User: A helical phenylalanine, ringed by binder side chains, stands out in this site on a bacterial IS200/IS605 family transposase.

The target sequence: MHTYTSNAIHLVFATKDRKRTIDDEIRPRVHAYLGGIAKSIGCIPVSIGGVADHTHGLIVIPARLALADVVKRLKVGSTNWIRDTAPSRRSFEWQRGYGAFSVSRSAWPSVVRYIEAQEAHHRKRTFAEEYVKLLEAHRIEYDPAFLWA

The starting minibinder: MSTKELYERIFERLKEAMRENFPDETVRLLVDAIEKLLEKGLYPLFVNGFFMTGAIYGGPDKAESDDEDLRGFSRVFKVFLEEVEEVERRARR

This is the structural model for those sequences.
């Protein structure tokens, strides 16, 4: 086999209505479980992180899998698992939809830093704050100034 | 219509919606960030950043939310989607 692909995707998806249900107690386990699902279906979870109301992943997706199917597997599997961990979590839901950015290899470090820095934010960010931070994480792919001087 | 003109049209419509739905400080932060992108010709980052951030906020379905940020964002995002769709429609003519 000599087919080579690099389909690294920055995924983001949120809890329904941005409810802060992925609390400090369960959050590391949720991220680990999502990584486990990704691995089990043939993806490479480069980084998974997030806060109480949304999750980010940088995930390499093999050419044979559709992005939508990967997200569905991640959401369904994690929903079932989260609901099973405690009676208080039986109503857990992800919000419908997701965001996805293709990420070149050169941008992996910046995106990984962005994902890893998510847990440093204990307060809810405004839309403008989230927008600016996301732009900064992906800027290196689009700003030709980094290509030369 | 050039690519630049299409993205500037989206931005002008977005500015109107943002002023109606966000506090002044939020509008200034967003406008400043987007203007810098447009000056550098970074149109995909402007648009894709809005889609990605929108996923955190649940897209256009929260216009009736009790949460002011979700409500304001949802209304602005609906305008964004309409303008992007209009641009795509014109490109097909």
């Amino acid at each position: 086999m000599h087919t080579y692909t690099s389909n690294a995707i920055h995924l983001v998806f949120a809890t329904k209505d941005r409810k802060r249900t992925i609390d400090d107690e369960i959050r590391p386990r949720v991220h680990a479980y999502l990584g486990g699902i990704a691995k089990s279906i043939g993806c490479i979870p480069v980084s998974i992180g997030g806060v109480a109301d949304h999750t980010h992943g940088l995930i390499v997706i093999p050419a044979r899998l559709a992005l939508a199917d990967v997200v569905k597997r991640l959401k369904v599997g994690s929903t079932n698992w989260i609901r099973d961990t405690a009676p208080s979590r039986r109503s857990f839901e992800w919000q419908r939809g997701y965001g996805a950015f293709s990420v070149s290899r050169s941008a992996w470090p910046s995106v990984v830093r962005y994902i890893e820095a998510q847990e440093a934010h204990h307060r809810k960010r405004t839309f403008a704050e989230e927008y600016v931070k996301l732009l900064e994480a992906h800027r290196i792919e689009y700003d030709p100034a980094f290509l030369w001087a | 219509m050039s690519t630049k003109e299409l993205y500037e049209r989206i931005f002008e419509r977005l500015k109107e919606a943002m002023r109606e739905n966000f506090p002044d400080e939020t509008v200034r932060l967003l406008v400043d960030a987007i203007e810098k992108l447009l000056e550098k010709g970074l149109y995909p980052l402007f648009v894709n950043g809005f889609f990605m951030t929108g996923a955190i906020y649940g897209g256009p379905d929260k216009a009736e939310s009790d949460d002011e940020d979700l409500r304001g964002f949802s209304r602005v995002f609906k305008v964004f989607l309409e303008e992007v769709e209009e641009v795509e429609r014109r490109a097909r003519r």

How do they fit together?

Reply: That residue is target F127, surrounded by binder F22, L30, F50, T53, Y57 and F73. The binder's second helix lies along target A128, Y131 and L135, while its third reaches strand residues including target V12 and F101. All structures and binding effects here come from computational prediction, not laboratory measurement.

User: Gain, loss or no change from binder mutation E8Q?

Reply: A predicted gain, making this variant the incumbent, the design that the next step builds on. Position 8, in the first helix, has no stable contact with the target before or after, so contacts don't explain the improvement.

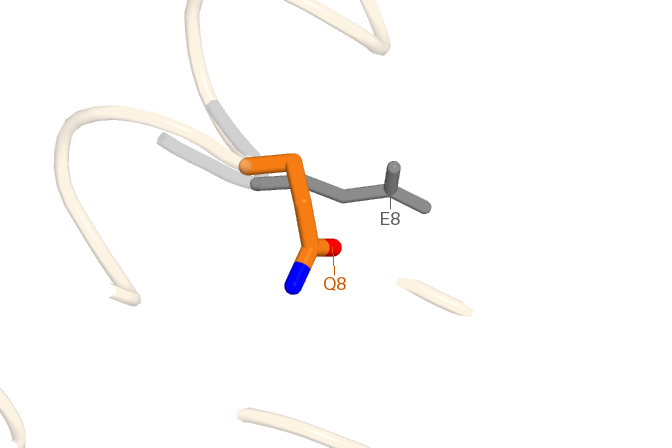
E8Q, with the old side chain gray and the new one orange; target residues, otherwise blue, are too distant to draw. In every panel, a dashed line is a polar contact in that particular model; the text follows the consensus of the predictions, so the two can differ.

User: Could T53L weaken the interaction with the target?

Reply: Yes, it likely does, so T53 stays. Both side chains rest against target F127, E130 and Y131 from the third helix. Leucine's branched bulk may fit poorly there, and binder K40 also ends up near the like-charged target R139.

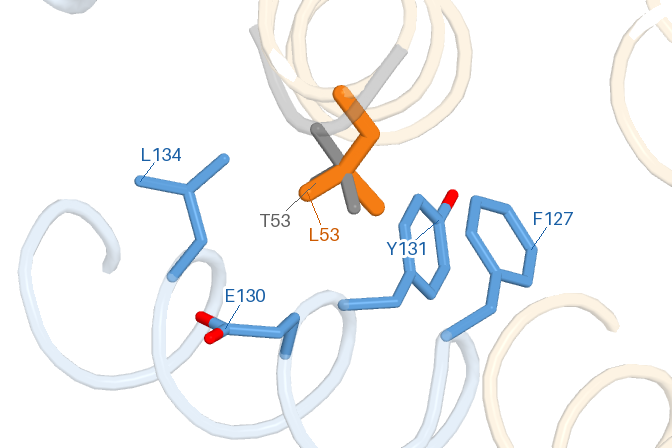
T53L beside target F127, E130, Y131 and L134.

User: Does K40Q lose or gain affinity relative to the incumbent?

Reply: It loses predicted affinity and is dropped. This second-helix position trades packing against target F146 for a hydrogen bond to target R139. Losing the positive charge may matter, since the lysine pairs with target D143 in the starting model.

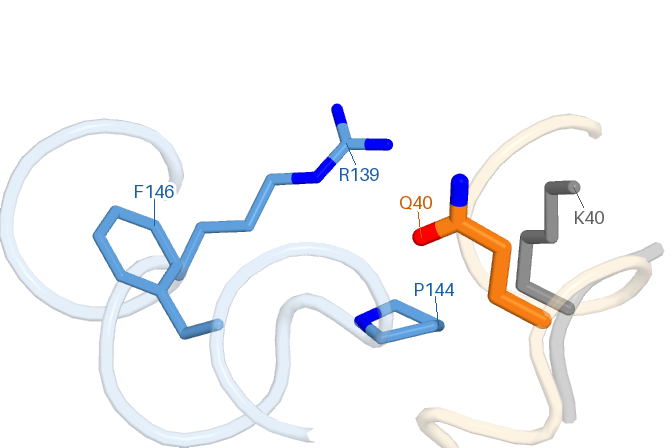
K40Q with target R139, P144 and F146.

User: Does T26D sacrifice binding strength?

Reply: No, modelled strength improves, and D26 is carried forward. In the second helix, threonine only grazes target A128, whereas aspartate packs against target T126 and A128 and hydrogen-bonds to T126. A target helix begins here, and helix starts generally suit a nearby negative charge.

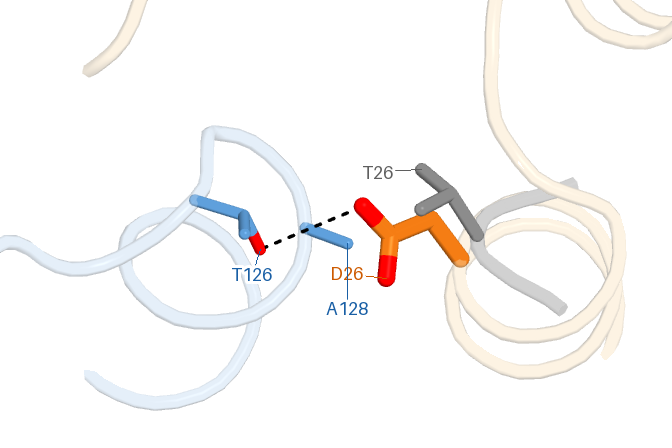
T26D next to target T126 and A128.

User: Gain, loss or no change from L30H?

Reply: A large predicted loss, so L30 remains. From the second helix, leucine touches target F127, A128 and Y131; histidine keeps the aromatic neighbors but loses A128. Burying a polar ring in this greasy patch is probably costly.

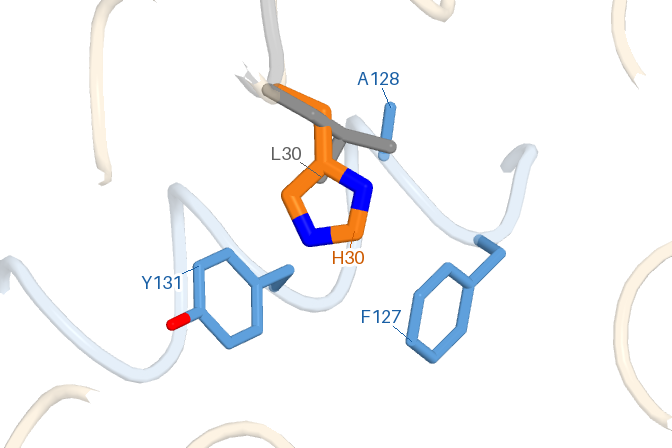
L30H against target F127, A128 and Y131.

User: Could A63E weaken the interaction?

Reply: Unlikely; it is expected to stay similar, and the incumbent keeps A63. Neither side chain at this loop position engages the target consistently. A salt bridge appears between binder K40 and target D143, without evident benefit.

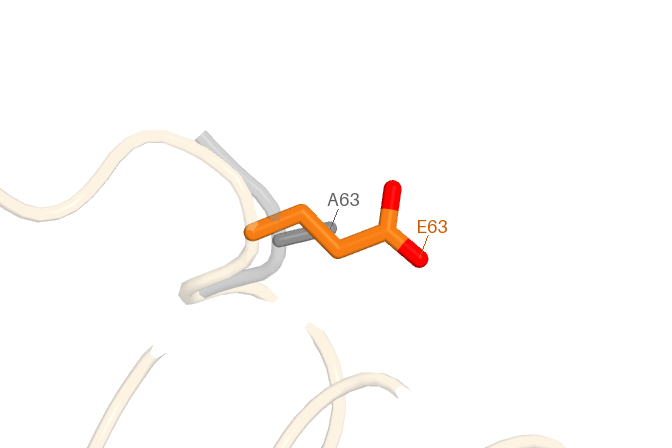
A63E, with no target residue near enough to draw.

User: Tell me whether F22Y with F50M loses or gains affinity.

Reply: The pair gains predicted affinity, and both mutations join the incumbent. Loop residue 22 still meets target F127, and third-helix residue 50 still meets target F127 and Y131. Elsewhere, binder L45 picks up target F101, binder D26 loses its hydrogen bond to target T126, and binder T53 loses touch with target E130 and Y131. This step alone cannot divide the credit.

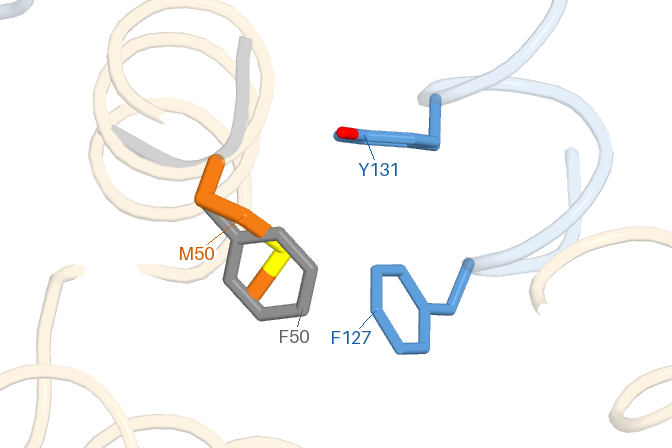
F50M with target F127 and Y131.

User: Does P44A with L45M sacrifice binding strength?

Reply: Yes, computed strength falls, and neither is kept. In the third helix, alanine gives up proline's faint contact with target Y142. Methionine retains leucine's contacts with target F101, L135 and Y142 and adds H138. That longer reach doesn't rescue the pair, and either mutation could be responsible.

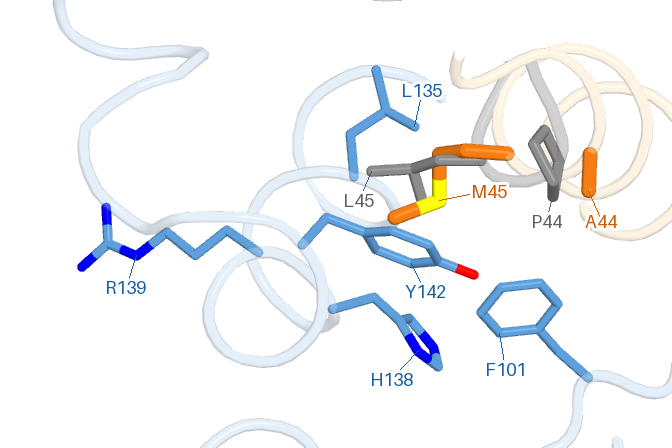
P44A and L45M near target F101, L135, H138, R139 and Y142.

User: Gain, loss or no change from the reversion Y22F?

Reply: A predicted loss, so Y22 stays. This isolates the tyrosine as helpful, at least alongside binder M50. Either ring leans on target F127, and the reversion even restores binder T53's contacts with target E130 and Y131, so the contacts leave the hydroxyl's advantage unexplained.

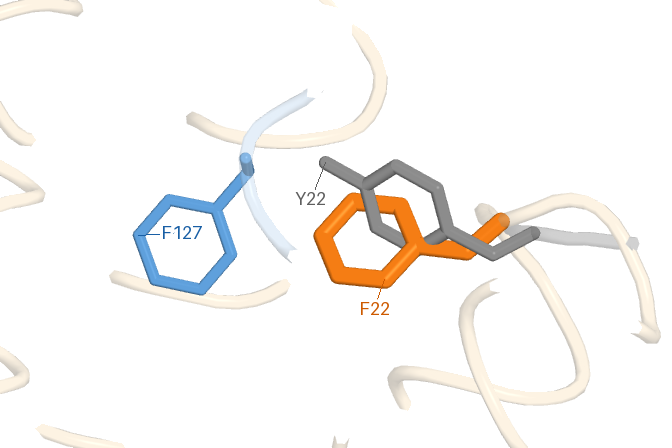
Y22F beside target F127.

User: Could I56L weaken the interaction?

Reply: Yes, weaker binding is predicted, and I56 is retained. Both isomers reach from the third helix to target V12 and H54, with leucine also touching target E130. Isoleucine's shape may simply match the strand surface better.

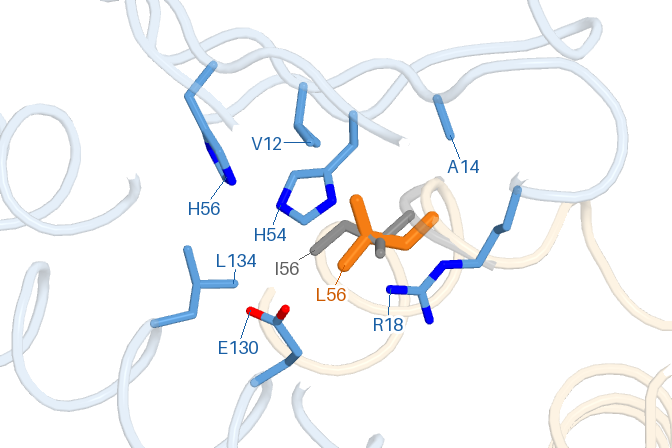
I56L among target residues including V12, R18, H54 and E130.

User: Relative to the incumbent, does K62A lose or gain affinity?

Reply: It loses affinity in the model and is set aside. The loop lysine forms a salt bridge with target D17 and a hydrogen bond with target Q95, and alanine can make neither. New packing elsewhere, including binder L29 against target E129 and V132, apparently cannot compensate.

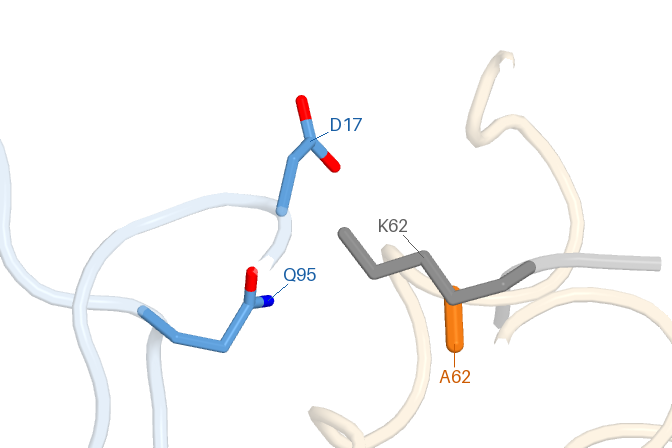
K62A with target D17 and Q95.

User: Does T53M sacrifice binding strength?

Reply: No, predicted strength improves, and M53 enters the incumbent. Threonine by now touches only target F127, while methionine extends across target F127, E130, Y131 and L134. Since leucine fares worse than threonine, the likely advantage is a long, flexible, unbranched chain rather than greasiness alone, although that earlier step has different binder neighbors.

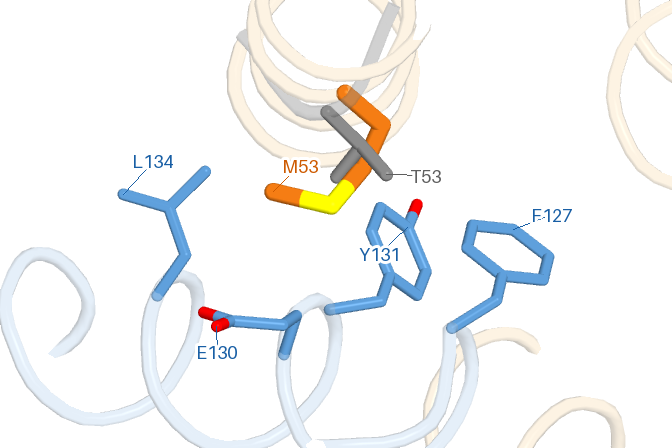
T53M against target F127, E130, Y131 and L134.

User: Gain, loss or no change from Y57D?

Reply: A large computed loss, so Y57 stays. This third-helix tyrosine packs against target R18 and F127, hydrogen-bonding to R18 and to the backbone of F127. Aspartate offers only a salt bridge to that arginine, and binder K62 also loses its bond to target Q95. A charge pair seems a poor substitute for a ring that combines packing with hydrogen bonding.

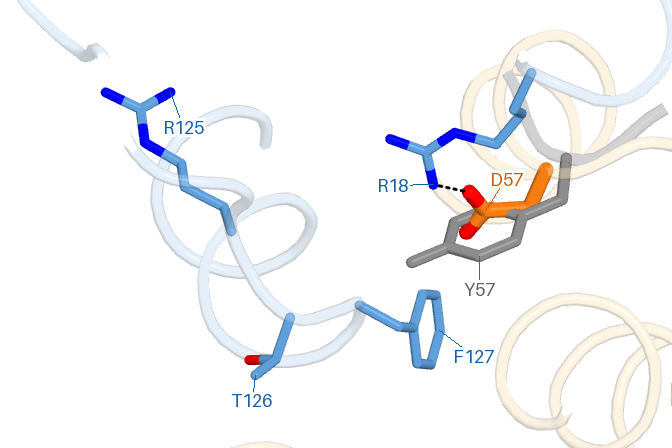
Y57D with target R18, R125, T126 and F127.

User: Could D26L weaken the interaction?

Reply: Yes, it is predicted to weaken it greatly, and D26 remains. Aspartate sits against target A128, while leucine merely brushes target T126 and A128. The modest contact change suggests that the real cost is losing the negative charge at the start of the target helix.

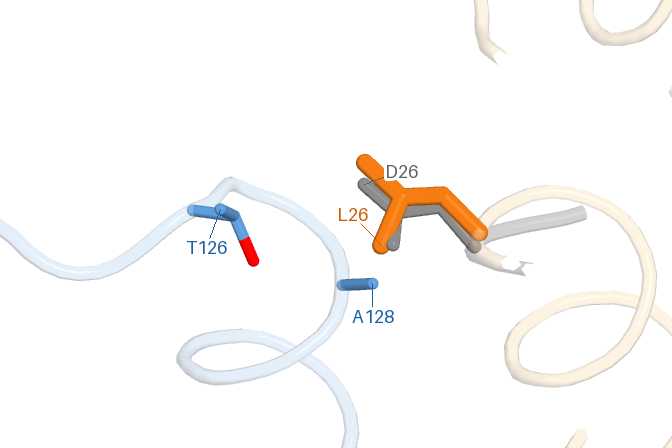
D26L near target T126 and A128.

User: Does D26E lose or gain affinity against the incumbent?

Reply: Neither, by prediction, so the incumbent keeps D26. Glutamate preserves the contact with target A128 and adds packing and a hydrogen bond to target T126. The tie fits the idea that charge matters more here than length or that particular bond.

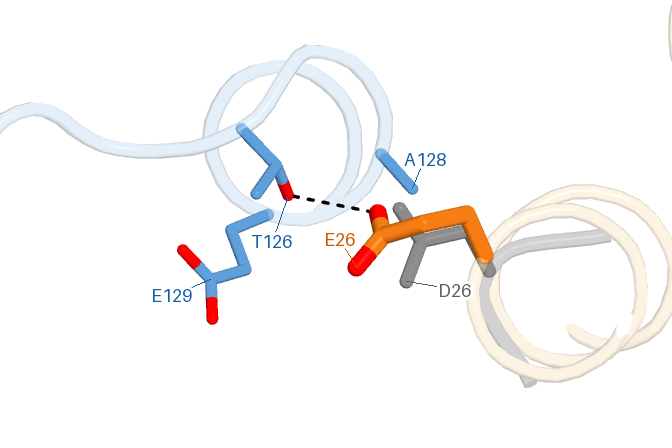
D26E beside target T126, A128 and E129.

User: Does L30K with F46E sacrifice binding strength?

Reply: Yes, predicted strength drops sharply, and both are rejected. In the incumbent, L30 nestles against target F127, A128 and Y131, and the backbone of third-helix F46 hydrogen-bonds to target Y131. The variant cannot be placed reliably on the target, so its contacts are unknown. The new charges may disrupt the interface or the binder's fold, and neither can be singled out.

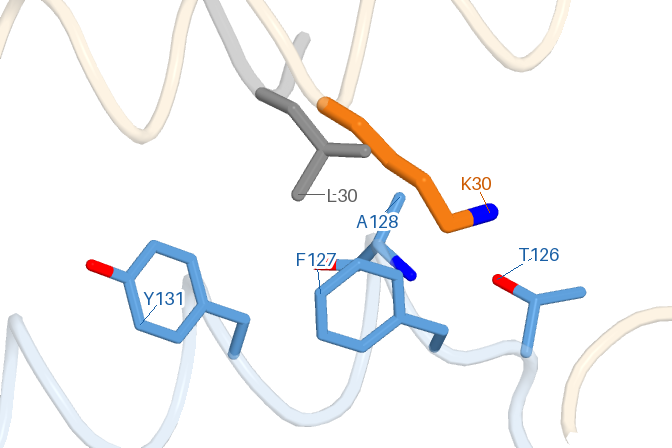
L30K laid onto the earlier design's pose, with target T126, F127, A128 and Y131.

User: Which design comes out best overall?

Reply: The incumbent carrying E8Q, F22Y, T26D, F50M and T53M. It is predicted to bind far better than the start, with a confidently modelled interface.

Its sequence: MSTKELYQRIFERLKEAMRENYPDEDVRLLVDAIEKLLEKGLYPLFVNGMFMMGAIYGGPDKAESDDEDLRGFSRVFKVFLEEVEEVERRARR

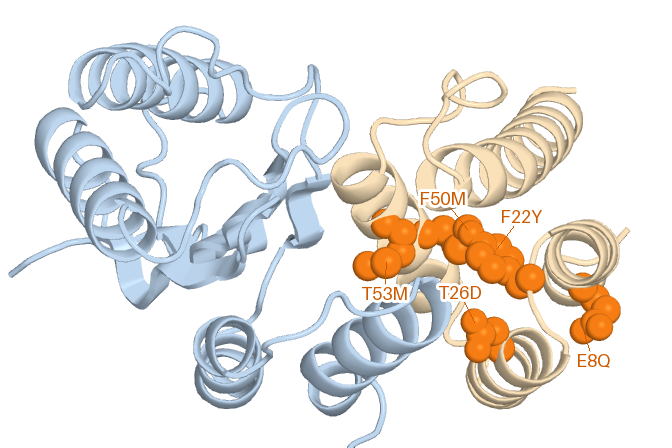
The final complex, with the target pale blue, the binder pale orange and the side chains that differ from the start as orange spheres.

User: What does this target want from a binder?

Reply: The predictions favor a well-fitted, largely nonpolar cover over target F127 and Y131: leucine at binder position 30, flexible methionine at 53 and tyrosine at 22. Binder M50 belongs to that cover, though its own benefit is unproven. On the target's strands they favor isoleucine over leucine at binder position 56, while binder M52 packs extensively but is never varied.

Around that core, they favor an acidic side chain at binder position 26 near the start of the target helix, tyrosine at 57 bridging target R18 and F127, lysine at 62 for target D17 and Q95, and lysine over glutamine at 40.

They argue most strongly against histidine at binder position 30, paired charges at 30 and 46, leucine at 26 and aspartate at 57. Extra contacts alone are no guarantee of a predicted gain; shape and charge appear to matter more.